# A nanobody against plasmid stabilization protein

The target was a bacterial plasmid stabilization protein: MKSIRFLSIASQELIDAATYYDEQAQGLGEKFLNRVQSAVAQLEVQPEVWPLINSNIHRMLIRQFPFALLYRIEENEVIVLAVMHLKREPKYWVNRCQ

The starting nanobody, numbered sequentially, was: EVQLVESGGGLVQAGGSLRLSCAASGSDFEFILSRWYRQAPGKQRELVASILSNGKTYYVDSVKGRFTISRDNAENTLYLQMNSLKPEDTAVYYCWDFLLSGRLGDYWGQGTQVTVSS

All structures and binding outcomes here were computed predictions, not measurements.

## CDR3 and the target's hydrophobic residues

The first candidate changed binder isoleucine 32 to phenylalanine and leucine 100 to tryptophan. Ile32 had touched target Ile15 and Leu33, and Leu100 target Phe6 and Ser11. Predicted binding was judged worse than the start's. No reliable pose emerged; perhaps the rings were too bulky.

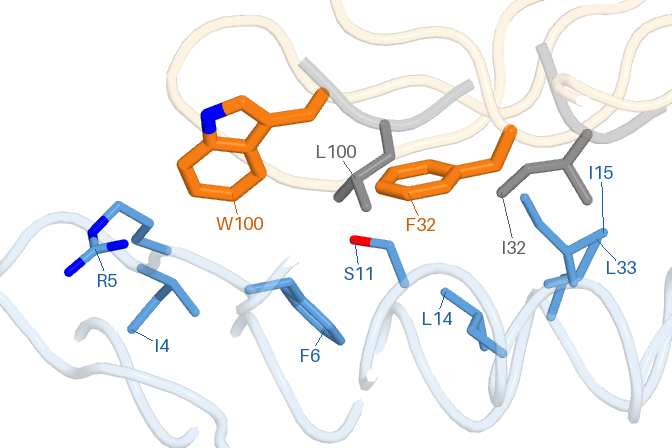
Isoleucine 32 to phenylalanine and leucine 100 to tryptophan (old gray, new orange), with target Phe6 and Ile15 (blue). In every panel, a dashed line is a polar contact in that particular model; the description keeps to bonds found in a majority of the models.

Next came serine 53 to arginine and leucine 104 to aspartate. Ser53 had grazed target Ile15 and Thr19; Leu104 lay against target Leu14, Leu33, Val36 and Gln37. Through these mutations, predicted affinity fell sharply. The binder could not be placed confidently, possibly because charge was unwelcome on that greasy patch.

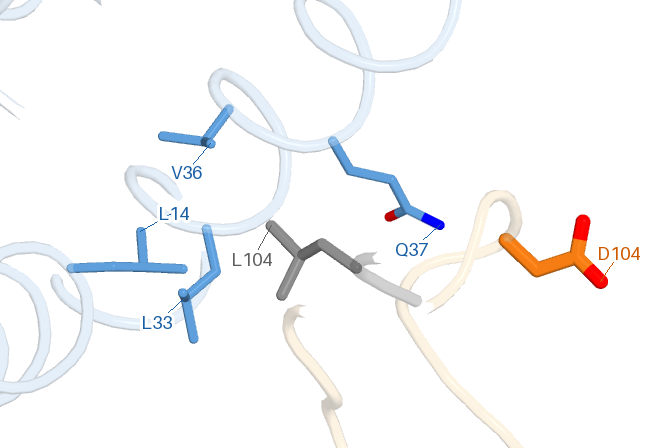
Leucine 104 to aspartate, overlaid on the earlier pose, with target Leu14 and Val36.

Serine 53 to asparagine was evaluated with phenylalanine 98 to leucine, replacing a ring that touched target Leu33 and Asn34. This candidate was predicted to bind more weakly. Asn53 reached target Ile15, but Leu98 kept only target Leu33, and that thinner packing may have outweighed new contacts elsewhere.

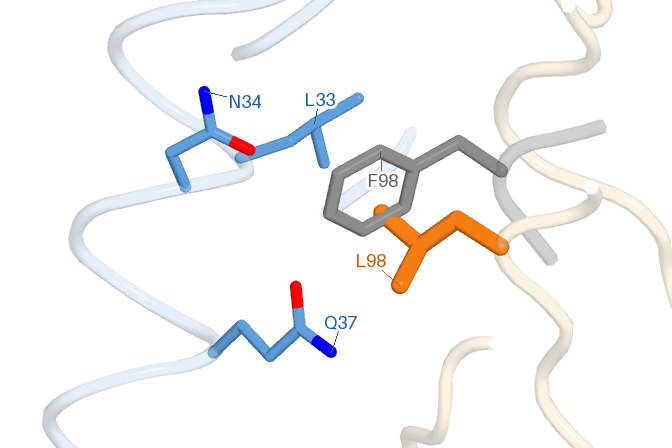
Phenylalanine 98 to leucine, with target Leu33 and Asn34.

Leucine 100 to isoleucine and leucine 104 to alanine altered the residues on target Phe6 and the Leu14 patch, respectively. The prediction flagged far tighter binding, making this the running best. The pose shifted: Ala104 formed a backbone-to-backbone hydrogen bond with target Ile4 and nestled against Ile4 and Phe6, while Ile100 added target Leu14. The small alanine plausibly let CDR3 settle along the target's strand, though neither mutation was tested alone.

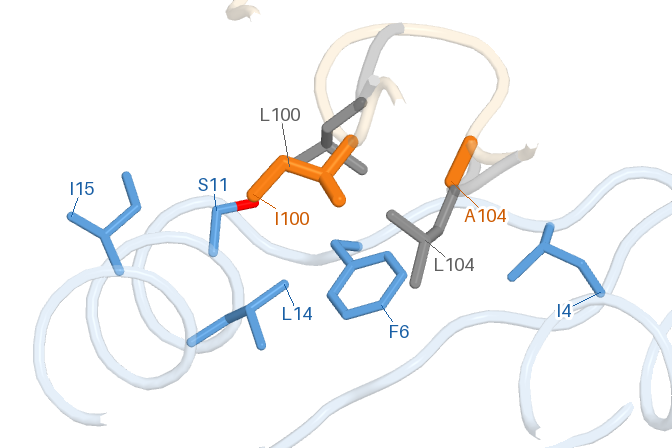
Leucine 104 to alanine and leucine 100 to isoleucine, old binder overlaid on the new pose, with target Ile4 and Phe6.

## CDR2 around target Asp22

Serine 53 to valine came with lysine 56 to arginine. Ser53 now lacked a steady partner, and Lys56 formed a salt bridge with target Asp22. Benchmarked against the running best, the candidate ranked higher for predicted binding and replaced it. Arg56 preserved the bridge and Val53 met target Ile15, probably a useful hydrophobic addition.

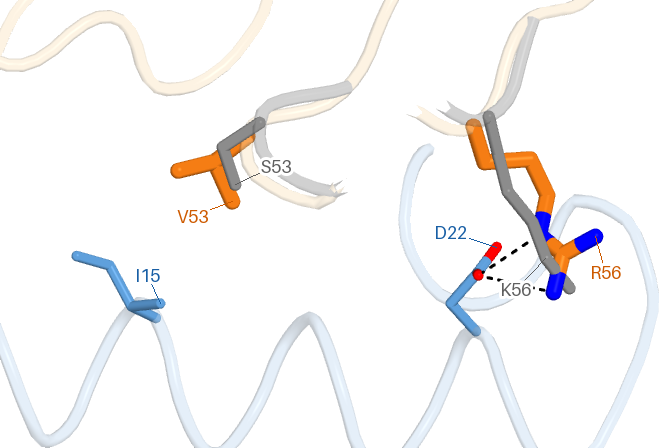
Lysine 56 to arginine and serine 53 to valine, with target Ile15 and Asp22.

Leucine 52 to methionine and tyrosine 58 to asparagine followed. Leu52 had touched target Asp22, Gly29, Glu30 and Leu33, and Tyr58 target Asp22, Gln26 and Gly27. The pair made for a better predicted binder and was kept. Asn58 only brushed target Glu30, while Met52 added target Ala18, suggesting that its flexible chain fitted the surface more fully.

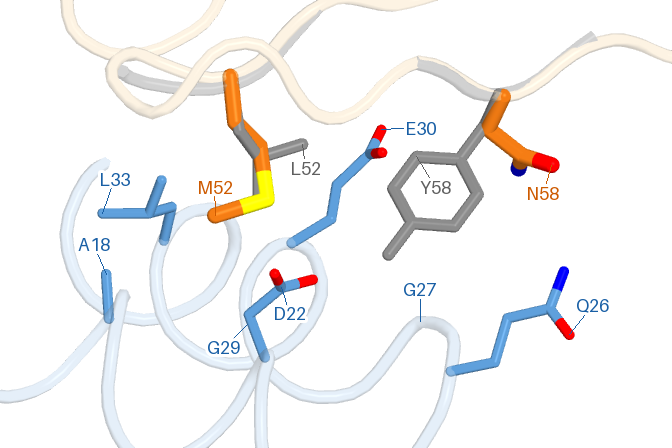
Leucine 52 to methionine and tyrosine 58 to asparagine, with target Ala18, Asp22 and Glu30.

## The target helix from Glu30 to Glu44

Binder glutamate 30 to aspartate was paired with phenylalanine 98 to tyrosine. The glutamate had skimmed target Ile15; Phe98 rested on target Val36, Gln37 and Val40. Compared with the running best, modelled binding was judged far worse. Asp30 had no steady contact and Tyr98 retained only target Gln37. Its hydroxyl may have been ill suited beside the valines.

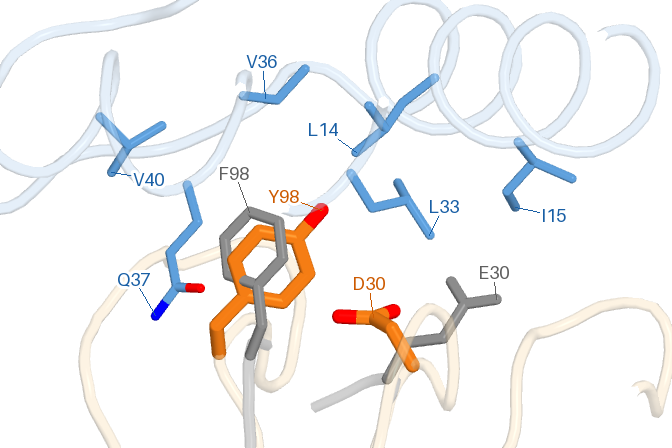
Phenylalanine 98 to tyrosine and glutamate 30 to aspartate, with target Ile15, Val36 and Gln37.

Then came serine 101 to glycine and glycine 105 to arginine. Ser101 had no lasting contact, and Gly105 just reached target Val40. With these mutations predicted affinity rose, and both were carried forward. Gly101 stayed free, while Arg105 formed a salt bridge with target Glu44, a likely contributor.

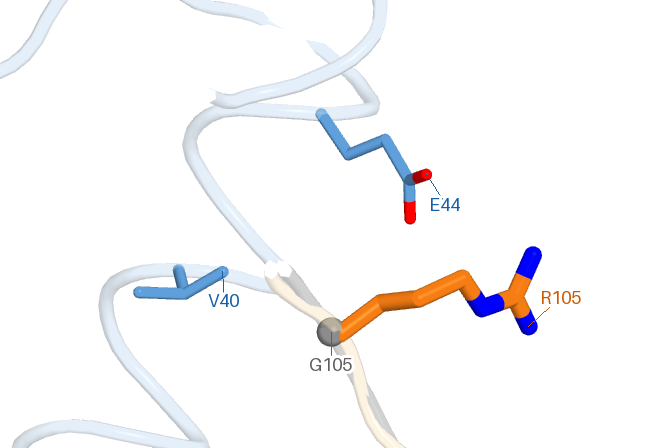
Glycine 105 to arginine, with target Val40 and Glu44.

Arginine 35 to tyrosine was evaluated with phenylalanine 98 to leucine. Arg35 had paired with target Glu30 and hydrogen-bonded to Asn34; Phe98 touched target Val36 and Gln37. This candidate was expected to bind far more weakly. No dependable pose remained, perhaps because a charge pair and an aromatic anchor went together.

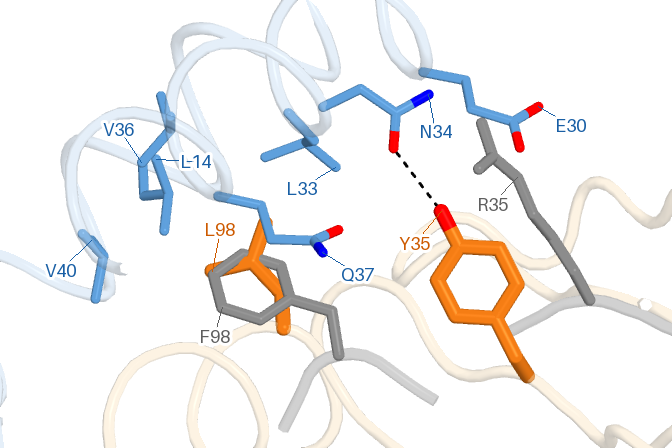
Phenylalanine 98 to leucine and arginine 35 to tyrosine, with target Glu30, Asn34 and Val36.

## CDR2 and its neighbouring loops

Asparagine 54 to tyrosine and alanine 104 to leucine replaced residues hydrogen-bonded to target Asp22 and Ile4, respectively. The prediction flagged far looser binding than the running best. Both bonds vanished as the pose shifted, and Leu104 returned to target Leu14, Val36 and Gln37. Leucine seemingly favored that patch at the expense of strand pairing.

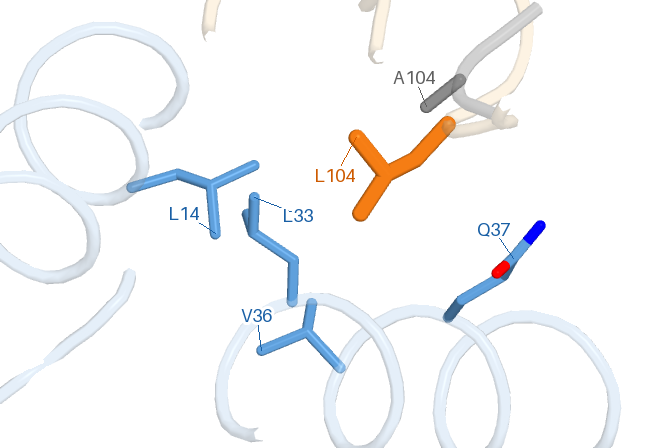
Alanine 104 to leucine, old binder overlaid on the new pose, with target Leu14 and Val36.

Binder leucine 33 to arginine came with asparagine 54 to threonine. The leucine had touched target Glu30 and Leu33, the asparagine target Asp22. Against the running best, this ranked far lower for predicted binding. Arg33 bridged to target Glu30 and Thr54 kept the hydrogen bond, but binder Ser50 and Met52 lost contacts. Arginine may have crowded its neighbours.

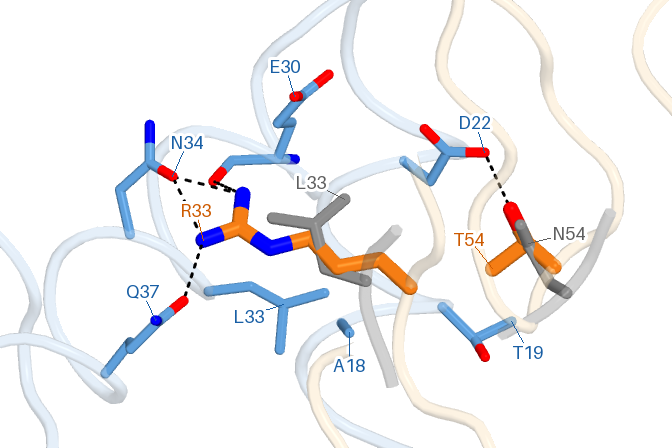
Leucine 33 to arginine and asparagine 54 to threonine, with target Asp22 and Glu30.

Methionine 52 to arginine and arginine 56 to serine were next. Met52 had stretched between target Ala18 and Leu33, and Arg56 paired with target Asp22. These made for a much worse modelled binder. Arg52 took over the salt bridge but lost target Ala18, and Ser56 scarcely reached Asp22. One residue apparently could not do both jobs.

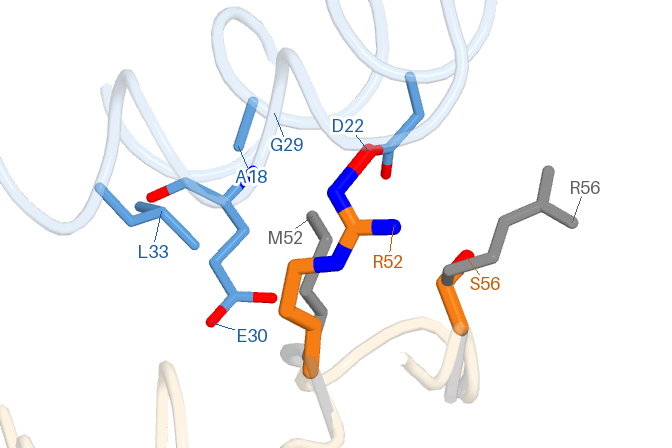
Methionine 52 to arginine and arginine 56 to serine, with target Ala18 and Asp22.

Methionine 52 to leucine changed that same spanning residue, while phenylalanine 98 to tryptophan changed the ring on target Val36 and Gln37. Computed binding was judged worse than the running best's. Trp98 added target Leu14 and Val40, but Leu52 held only target Asp22, a loss that may have outweighed the gain.

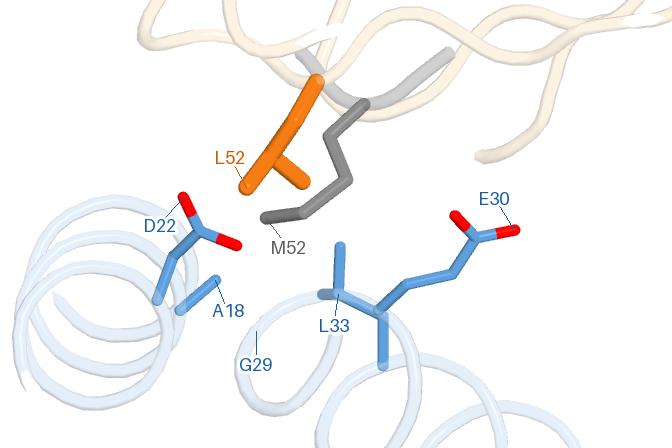
Methionine 52 to leucine, with target Ala18, Asp22 and Leu33.

## CDR1 and CDR3

Isoleucine 32 to alanine accompanied arginine 105 to lysine. Ile32 had leaned on target Ile15 and Leu33, and Arg105 paired with target Glu44. Through these mutations, predicted affinity held about steady, and the running best stayed. Lys105 kept the bridge, while Ala32 merely grazed target Leu33. A new backbone hydrogen bond between binder Gly101 and target Phe6 may have compensated.

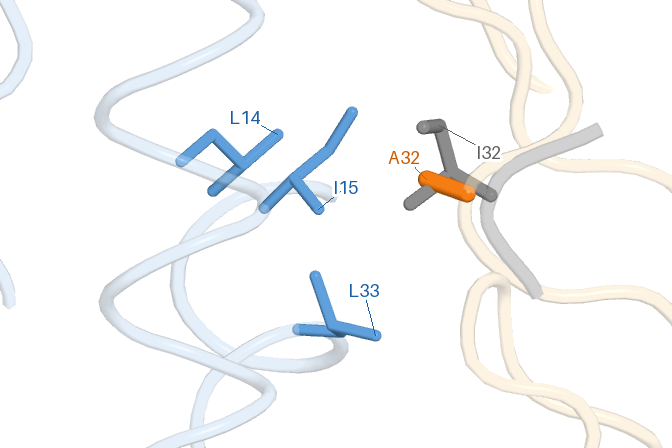
Isoleucine 32 to alanine, with target Ile15 and Leu33.

Phenylalanine 98 to tyrosine was evaluated with isoleucine 100 to leucine. Phe98 had covered target Val36 and Gln37, and Ile100 target Ser11. This candidate was predicted to bind far more weakly. Leu100 gained target Phe6, but Tyr98 lost target Val36, and binder Asp106 lost its hydrogen bond to target Gln37. Both tyrosine candidates shared these losses, casting suspicion on the hydroxyl.

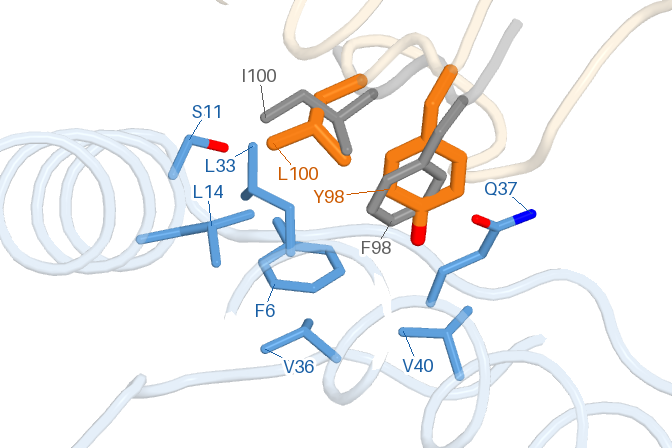
Phenylalanine 98 to tyrosine and isoleucine 100 to leucine, with target Phe6, Val36 and Gln37.

Isoleucine 32 to phenylalanine was joined by arginine 103 to lysine. Ile32 had touched target Ile15 and Leu33; Arg103 touched target Ser3 and bridged to Glu44. The prediction flagged much looser binding. Phe32 traded target Leu33 for Leu14, and the shorter Lys103 lost the bridge. Either could have been responsible.

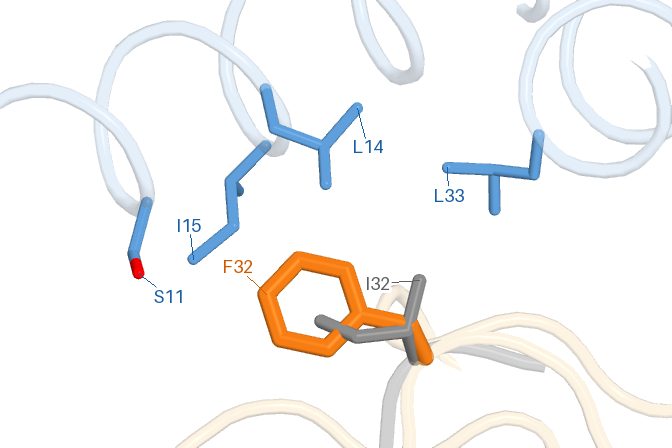
Isoleucine 32 to phenylalanine, with target Leu14, Ile15 and Leu33.

## The whole interface

The overall best, predicted to bind far better than the start, carried Met52, Val53, Arg56, Asn58, Ile100, Gly101, Ala104 and Arg105.

Its sequence was: EVQLVESGGGLVQAGGSLRLSCAASGSDFEFILSRWYRQAPGKQRELVASIMVNGRTNYVDSVKGRFTISRDNAENTLYLQMNSLKPEDTAVYYCWDFLIGGRARDYWGQGTQVTVSS

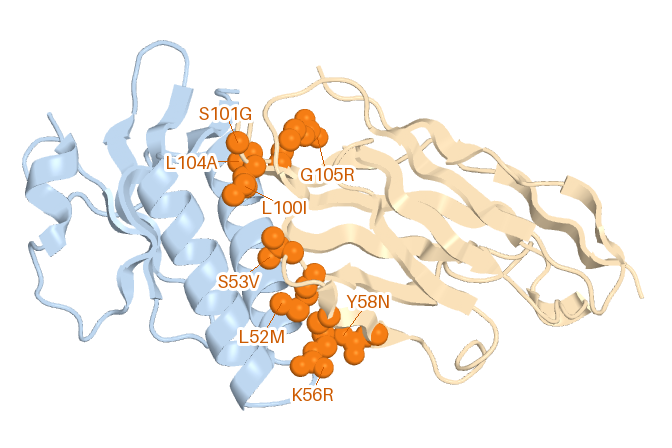
The final complex, target pale blue and binder pale orange, with mutated side chains as orange spheres.

So what did this target want? Mutations came in pairs, so individual preferences remained inferences. The predictions favored a binder with small Ala104, its backbone paired with target Ile4, alongside Ile100. They favored hydrophobic cover for the helices: Phe98 on target Val36, flexible Met52 between target Ala18 and Leu33, and Val53 on target Ile15.

They also favored positive charges and hydrogen-bond donors facing the target's acids: binder Arg56 and Asn54 at Asp22; Arg35, Ser50 and Asn58 at Glu30; and Arg103 and Arg105 at Glu44. They disfavored candidates that replaced binder Phe98, enlarged position 104, put phenylalanine at 32, or swapped the hydrophobic residues at 33 or 52 for arginine, even when a new salt bridge formed.